Researcher: The binder covers a mostly helical surface, with neighbouring loops and strands, on an antibiotic biosynthesis monooxygenase from Actinomycetes. The target sequence is: MAFIQIIDYRTDCPEEVDRVLTEWINASAGRRTATRTRVCRDRDDPTHYMEILEFDSYDDAVVNSELTMTNATHEAFVPLCTEGPHFINLDVMRDESW

The starting binder is an antibody Fv: VH: QVQLQESGPGLVKPSETLSLTCTVSGFSVSYASWHWVRQAPGKGLEWLGVIFADEITIYNTPFTSRLTISVDTSKNQFSLKLSSVTAADTAVYYCARLPGIGGTHWGQGTLVTVSS VL: EIVLTQSPDFQSVTPKEKVTITCRASQSVKFLLHWYQQKPDQSPKLLIKHVKTLESGIPSRFSGSGSGTDFTLTINSLEAEDAATYYCQQDLNLPWTFGQGTKLEIK

Here is the predicted structure of the unmutated complex.
């Protein structure tokens, strides 16, 4: 069952957050289990962001969260947040494409 | 249900190597990071180290020269080896999965006594 | 290394009282602080993760608060079964560390 993790956070330094994500993307190549990520900014609150990660399964999301470079990224990311990060873990119940 | 169970000798002689195994059931050892924590009699909890899902290990500073954590996927186990033990290494040893997306689990603990 | 210092080390308490245990971190751990209960001859049991989120099956008399460097575990109406040692733990930075523990005994 496909799985989505949403990372809900606020930051005053989005460029540093972007750099941390870029470092994770490079370091996790060949080992990450995430199939897609999107970083979104709230249209009504420019300090509020959500990163939407996609996985083929819950087990893949667990593996991804427990990689060494993911832990290192988490350590660098958390201090950059003025709120959160909050993790929302979702099973995909319906998936439609047009 | 995920369960963790420590096994190994309860008595180890000084200067020898303490060796413990944690058997994981109800979950694949390959899908998480795994920790060893110990508690000397009457003392607090001491984090020893972790093996991550990509099998990279990080050890607490006092143990970097003596500690080895490894995984055996064929037996669904992970293990601890602590070399050159002294009486100060007498403790209850716990294997654990610490807080994360996949939940938190602790073994029952096993007492290892370092004595002649 | 992030040092967690708990207060008090020991407290003798009466049932139904409100009990407060504090944990102070040597540097900010944000919200990455957890609370464990350990009864004699048992493994630690996670009570609260991420400062204030109660684990499933934990009674609502337990609550957590704080952020950054100062954290509190509160037991709002102590029961006899709550006699145990309590530990805070951080997982923001390796090495992950525990507080020294707070032992609660029932009068």
């Amino acid at each position: 069952m496909a799985f989505i993790q949403i990372i809900d956070y606020r930051t005053d330094c989005p460029e540093e957050v972007d750099r941390v994500l870029t470092e994770w993307i490079n370091a996790s190549a060949g080992r990450r289990t995430a199939t897609r990520t999107r970083v979104c900014r709230d249209r009504d609150d420019p300090t509020h962001y959500m990163e939407i990660l996609e996985f083929d399964s819950y087990d893949d999301a667990v593996v991804n969260s427990e990689l060494t470079m993911t832990n290192a990224t988490h350590e660098a990311f958390v201090p950059l947040c003025t709120e959160g990060p909050h993790f929302i873990n979702l099973d995909v119940m319906r998936d439609e494409s047009w | 249900q995920v369960q963790l169970q420590e096994s190994g000798p309860g008595l180890v002689k000084p200067s020898e190597t303490l060796s413990l195994t944690c058997t994981v059931s109800g979950f694949s050892v390959s899908y998480a990071s795994w920790h060893w924590v110990r508690q000397a009699p009457g003392k607090g909890l001491e984090w020893l180290g972790v093996i991550f899902a990509d099998e990279i290990t990080i050890y607490n500073t006092p143990f970097t020269s003596r500690l080895t954590i490894s995984v055996d996927t064929s037996k669904n186990q992970f293990s601890l080896k602590l070399s050159s033990v002294t009486a100060a290494d007498t403790a209850v040893y716990y294997c654990a999965r610490l807080p994360g997306i996949g939940g938190t689990h602790w073994g029952q603990g096993t007492l290892v006594t370092v004595s002649s | 290394e992030i040092v967690l210092t708990q207060s008090p080390d020991f407290q003798s308490v009466t049932p139904k009282e409100k009990v407060t245990i504090t944990c102070r971190a040597s540097q900010s751990v944000k919200f990455l602080l957890h609370w464990y209960q350990q009864k004699p001859d048992q493994s630690p049991k996670l009570l609260i993760k991420h400062v204030k989120t109660l684990e499933s099956g934990i009674p609502s008399r337990f609550s957590g608060s704080g952020s950054g460097t100062d954290f509190t575990l509160t037991i709002n109406s102590l029961e006899a079964e709550d006699a145990a040692t309590y530990y805070c733990q951080q997982d923001l930075n390796l090495p992950w560390t525990f507080g020294q523990g707070t032992k609660l005994e029932i009068k």

Modeller: The structures and binding outcomes are all predictions from modelled interfaces, not measurements. Numbering is sequential along each chain. Binder residues carry VH or VL, and the rest are the target's.

Researcher: What is the expected outcome of the first round, VL K30Y+F31Y in CDR-L1?

Modeller: Probably much improved binding, making this the current lead. VL Tyr30 rests on the target's Val78 and Pro79 as the lysine did, but drops its hydrogen bond to the Cys81 backbone. VL Phe31 lay against Gly84 and Pro85, while its replacement has no consistent partner in this model. These contacts don't explain the gain, and neither mutation can be credited alone.

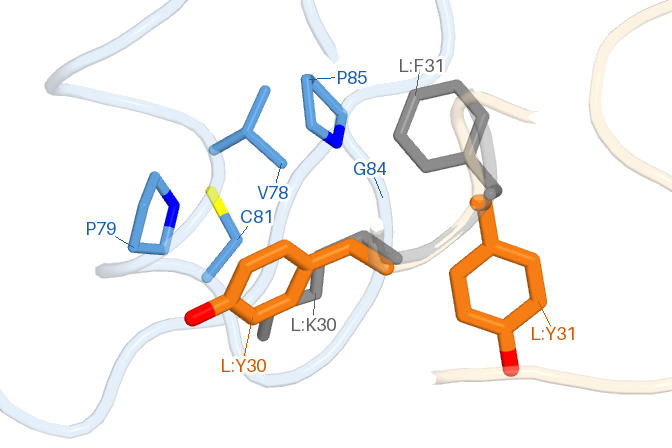
VL K30Y+F31Y near Val78, Pro79, Cys81, Gly84 and Pro85, with old side chains gray, new ones orange and target residues blue. Each close-up shows one of several predicted models, with close polar atoms joined by dashes; a bond that most other predictions lack is treated as absent in the text.

Researcher: Gain, loss or no change from VH F52Y in CDR-H2?

Modeller: A predicted loss, so phenylalanine stays. Either ring lies against Thr68 and Asn71, but nearby VH Asp54 stops packing against Thr68. Accommodating the added hydroxyl may disturb the loop's fit.

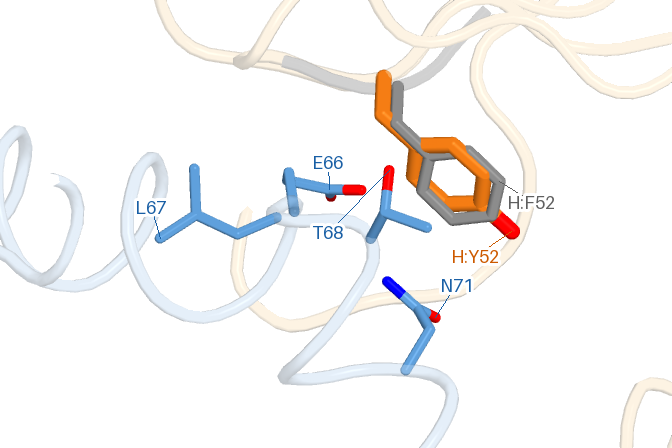
VH F52Y beside target Glu66, Leu67, Thr68 and Asn71.

Researcher: Is VH I101L, in CDR-H3, an upgrade or a downgrade?

Modeller: A predicted upgrade, and it joins the current lead. Leucine keeps the backbone hydrogen bond to Tyr58 and the packing against Tyr58, Val62 and Asn89, while exchanging Phe3 for Ala61. Both side chains are hydrophobic and equal in size, so branching farther from the backbone probably suits this patch better.

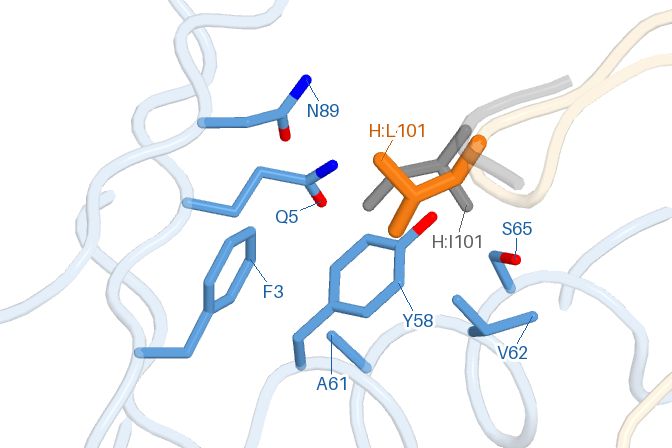
VH I101L among target Phe3, Tyr58, Ala61, Val62 and Asn89.

Researcher: Does VH S33F, in CDR-H1, strengthen the hold on the target?

Modeller: No, predicted binding gets weaker, and serine stays. The binder's backbone still bonds to Glu66, but phenylalanine has no hydroxyl to replace serine's hydrogen bond to the Glu66 backbone. Contact from the bulky ring apparently fails to compensate.

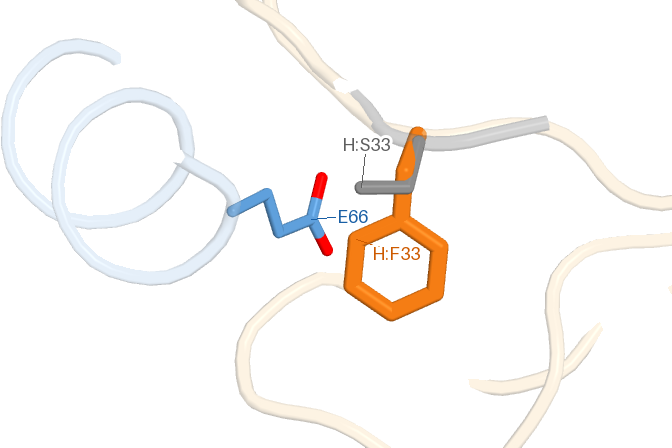
VH S33F next to target Glu66.

Researcher: What is the predicted consequence of VH F52N?

Modeller: Decline, and a steep one, so the current lead stands. Asparagine hydrogen-bonds to Thr68 but gives up the ring's packing against Thr68 and Asn71. Elsewhere, VH Leu101 gains contact with Ser65, and the VL Leu94 backbone loses its bond to Glu75. A small polar group seems a poor substitute for a broad aromatic face.

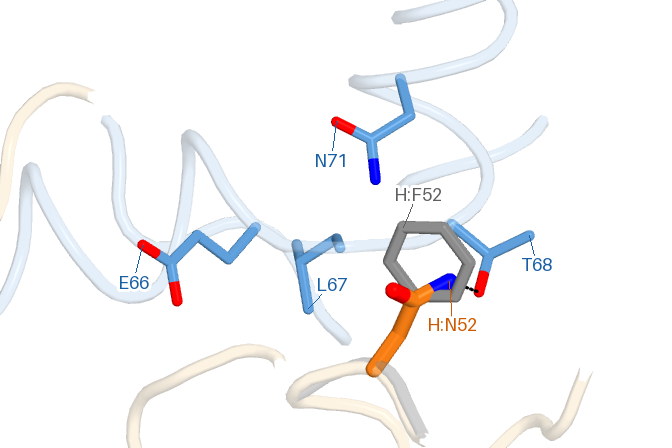
VH F52N beside target Glu66, Leu67, Thr68 and Asn71.

Researcher: How does VL N93S, in CDR-L3, alter the interaction?

Modeller: The modelled interaction is enhanced, and the mutation is carried forward. Serine hydrogen-bonds to Glu75, as asparagine did, while the VL Leu94 backbone bond to Glu75 disappears. The shorter side chain may meet the carboxylate more comfortably, though the contacts alone don't account for the improvement.

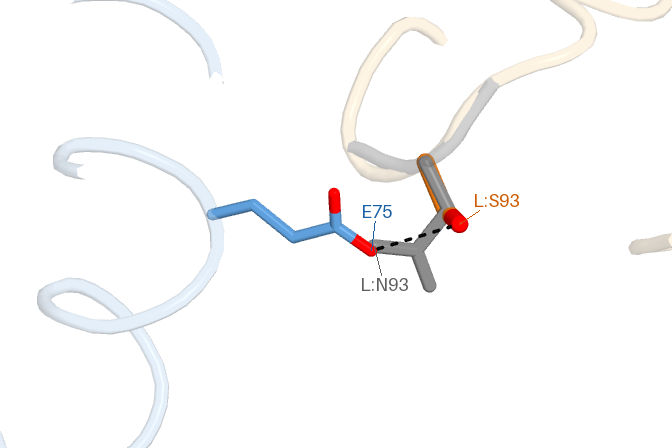
VL N93S next to target Glu75.

Researcher: What should we expect from VH P99Q + VL Y30F?

Modeller: Probably diminished binding, so neither is kept. VH position 99, in CDR-H3, makes no lasting target contact with either residue. VL Phe30 still covers Val78 and Pro79, and VH Phe52 picks up Leu67, but VL Tyr31 loses a hydrogen bond to His74 that it makes in the current lead. Losing either proline's rigidity or tyrosine's hydroxyl could be responsible.

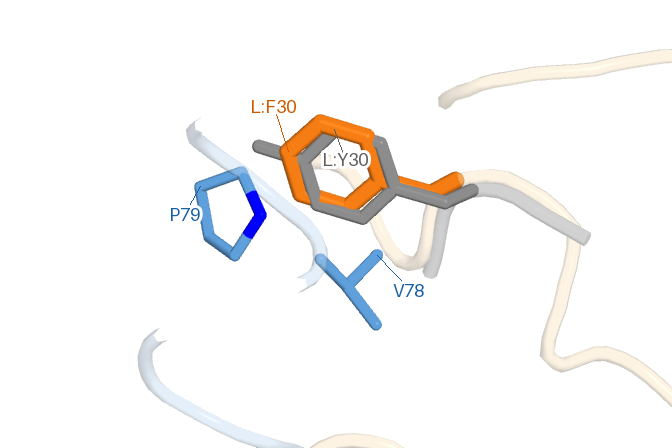
VL Y30F beside target Val78 and Pro79.

Researcher: Gain, loss or no change from VH S33N + VL Y31N?

Modeller: A large predicted loss, and both are dropped. VH Asn33 keeps its backbone bond and packing with Glu66 but lacks serine's other hydrogen bonds there. VL Tyr31 bonded to His74 and leaned on Val78 and Pro85, whereas asparagine only grazes Pro85. VH Leu101 gains Ser65, but both mutated sites lose contacts, so they may share the blame.

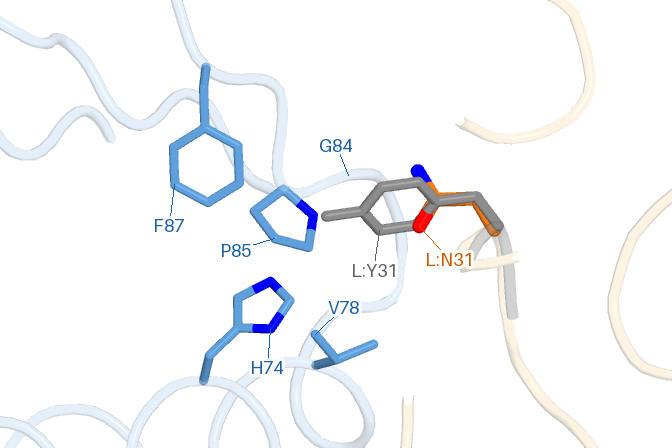
VL Y31N near target His74, Val78, Gly84, Pro85 and Phe87.

Researcher: Is VH F52M + VL L92G an upgrade or a downgrade?

Modeller: A computed downgrade, leaving the current lead in place. Methionine merely brushes Thr68, Asn71 and their neighbours, where the ring sat closely. In CDR-L3, glycine loses leucine's faint contact with Val78, and adjacent VL Ser93 loses its bond to Glu75. Added flexibility at either site could contribute.

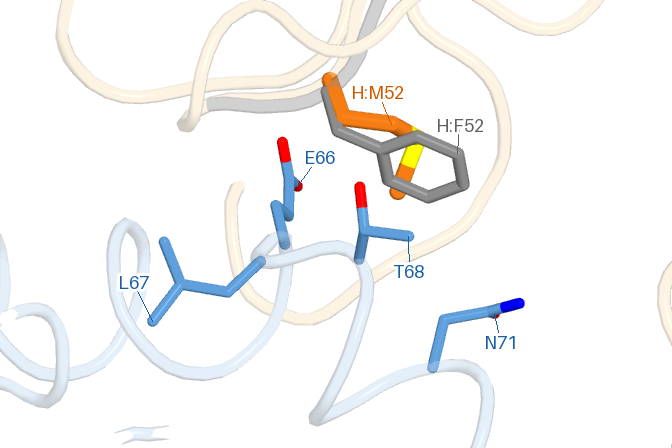
VH F52M beside target Glu66, Leu67, Thr68 and Asn71.

Researcher: Does VH D54S, in CDR-H2, strengthen binding?

Modeller: No, it is predicted to get far weaker, so aspartate stays. VH Asp54 forms a salt bridge with Arg31, hydrogen-bonds to the backbone and side chain of Thr68, and nestles against Leu67 and Thr68. The variant cannot be placed reliably, so its contacts are unknown, but losing the negative charge is a plausible cause.

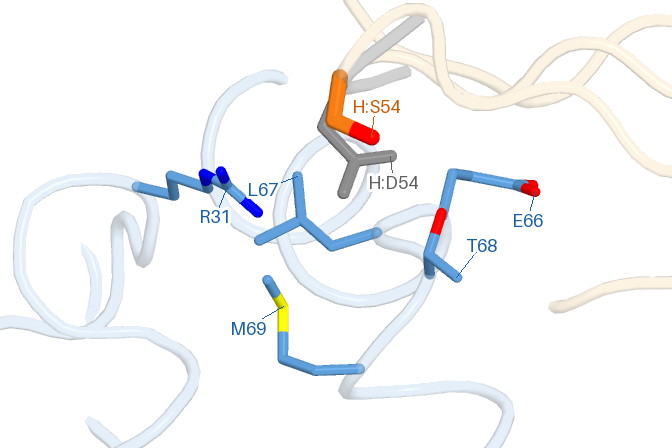
VH D54S laid onto the earlier design's pose, near target Arg31, Leu67 and Thr68.

Researcher: What effect is VH G102A, in CDR-H3, predicted to have?

Modeller: None, or nearly so, and the current lead keeps glycine. Glycine skims Tyr58 and Val62, while alanine settles against Val62. The methyl group seems tolerated without adding much.

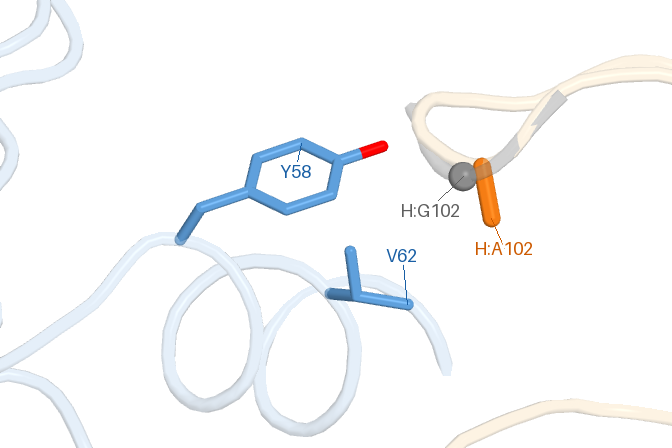
VH G102A beside target Tyr58 and Val62.

Researcher: How does VH D54Y alter the interaction?

Modeller: The predicted interaction is greatly diminished, and the mutation is set aside. The variant's position on the target is too uncertain to assign contacts. Tyrosine is bulky and neutral, so it cannot reproduce the salt bridge to Arg31. Since small, neutral serine also fares badly, the carboxylate probably matters more than size.

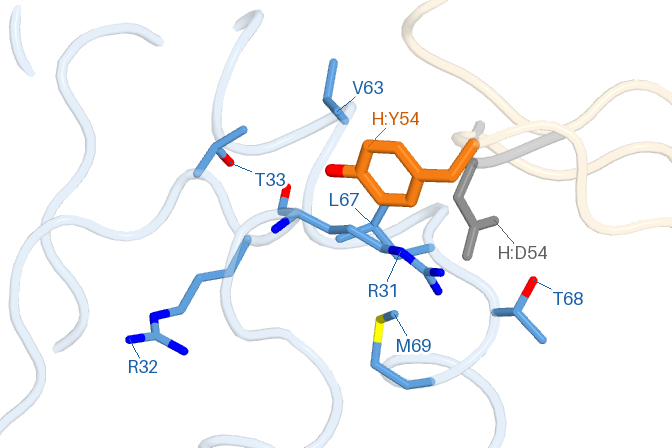
VH D54Y laid onto the earlier design's pose, near target Arg31, Leu67 and Thr68.

Researcher: What is the expected outcome of VL Y30W?

Modeller: Probably diminished binding, so tyrosine remains. Tryptophan covers the same Val78 and Pro79, and its larger ring finds no new partner. The contacts leave the decline unexplained.

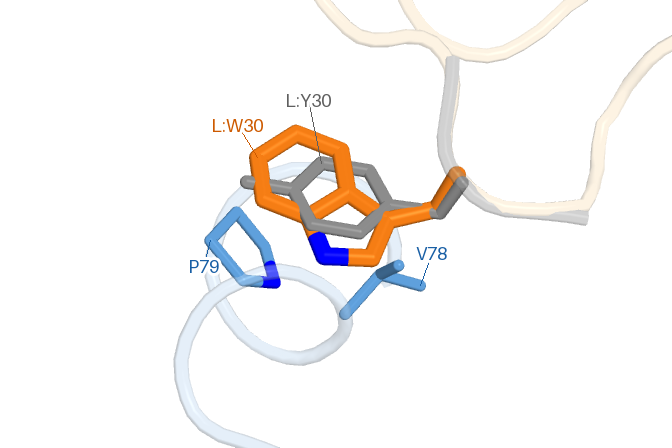
VL Y30W beside target Val78 and Pro79.

Researcher: Gain, loss or no change from VH S33T+G102L?

Modeller: A large computed loss, and neither is adopted. VH Thr33 preserves serine's contacts with Glu66, and VH Leu102, like glycine, hardly meets Tyr58 and Val62. Nearby, VH Tyr31 loses its packing against Asp59, while VH Phe27 gains Val62. Extra bulk may shift the loops, but this round cannot say which mutation is responsible.

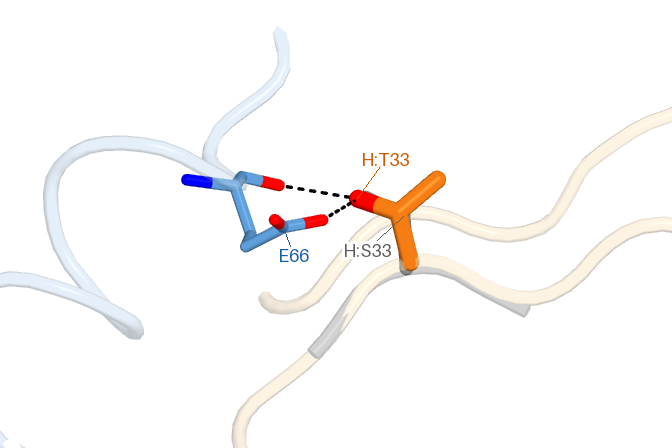
VH S33T next to target Glu66.

Researcher: Is VH L101Q an upgrade or a downgrade?

Modeller: A predicted downgrade, so leucine stays. Glutamine retains the backbone bond to Tyr58, adds hydrogen bonds to Gln5 and Asn89, and touches Ser65. However, it gives up leucine's packing against Tyr58, Ala61, Val62 and Asn89. A polar group must shed water to bond at an interface, so the new bonds probably don't repay the lost hydrophobic contact.

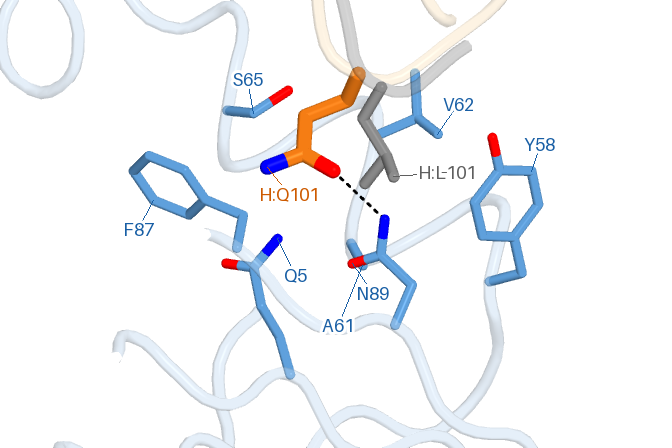
VH L101Q among target Gln5, Tyr58, Ala61, Val62, Ser65 and Asn89.

Researcher: Which variant ranks highest overall?

Modeller: The one carrying VH I101L and VL K30Y+F31Y+N93S. It is predicted to bind far better than the start, with a confidently modelled interface. Its sequence is: VH: QVQLQESGPGLVKPSETLSLTCTVSGFSVSYASWHWVRQAPGKGLEWLGVIFADEITIYNTPFTSRLTISVDTSKNQFSLKLSSVTAADTAVYYCARLPGLGGTHWGQGTLVTVSS VL: EIVLTQSPDFQSVTPKEKVTITCRASQSVYYLLHWYQQKPDQSPKLLIKHVKTLESGIPSRFSGSGSGTDFTLTINSLEAEDAATYYCQQDLSLPWTFGQGTKLEIK

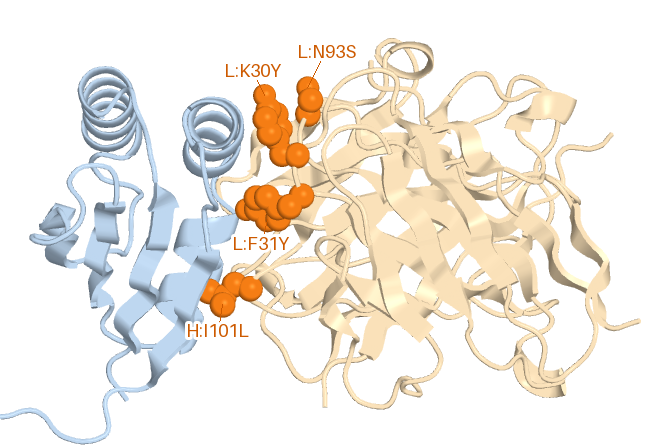
The whole final complex, with the target pale blue, the binder pale orange and side chains that differ from the start as orange spheres.

Researcher: What does this target want from a binder?

Modeller: Around the target's Glu66 to Asn71, the predictions favor a small hydrogen-bonding serine at VH 33, a plain aromatic ring at VH 52, and an aspartate at VH 54 to pair with Arg31 and Thr68. VH Ala53 and VH Ile56 also contact this stretch, and VH Tyr31 covers Asp59 and Val63, though none of these is varied. Against Tyr58, Ala61 and Val62, hydrophobic leucine at VH 101 ranks above isoleucine and glutamine.

Around His74 to Pro85, they favor tyrosines at VL 30 and 31, supported as a pair, and a short polar serine at VL 93 facing Glu75. They argue against removing the charge at VH 54, replacing phenylalanine at VH 52, enlarging VH 33, or putting tryptophan at VL 30. At both VH 52 and VH 101, trading nonpolar packing for new hydrogen bonds weakens predicted binding.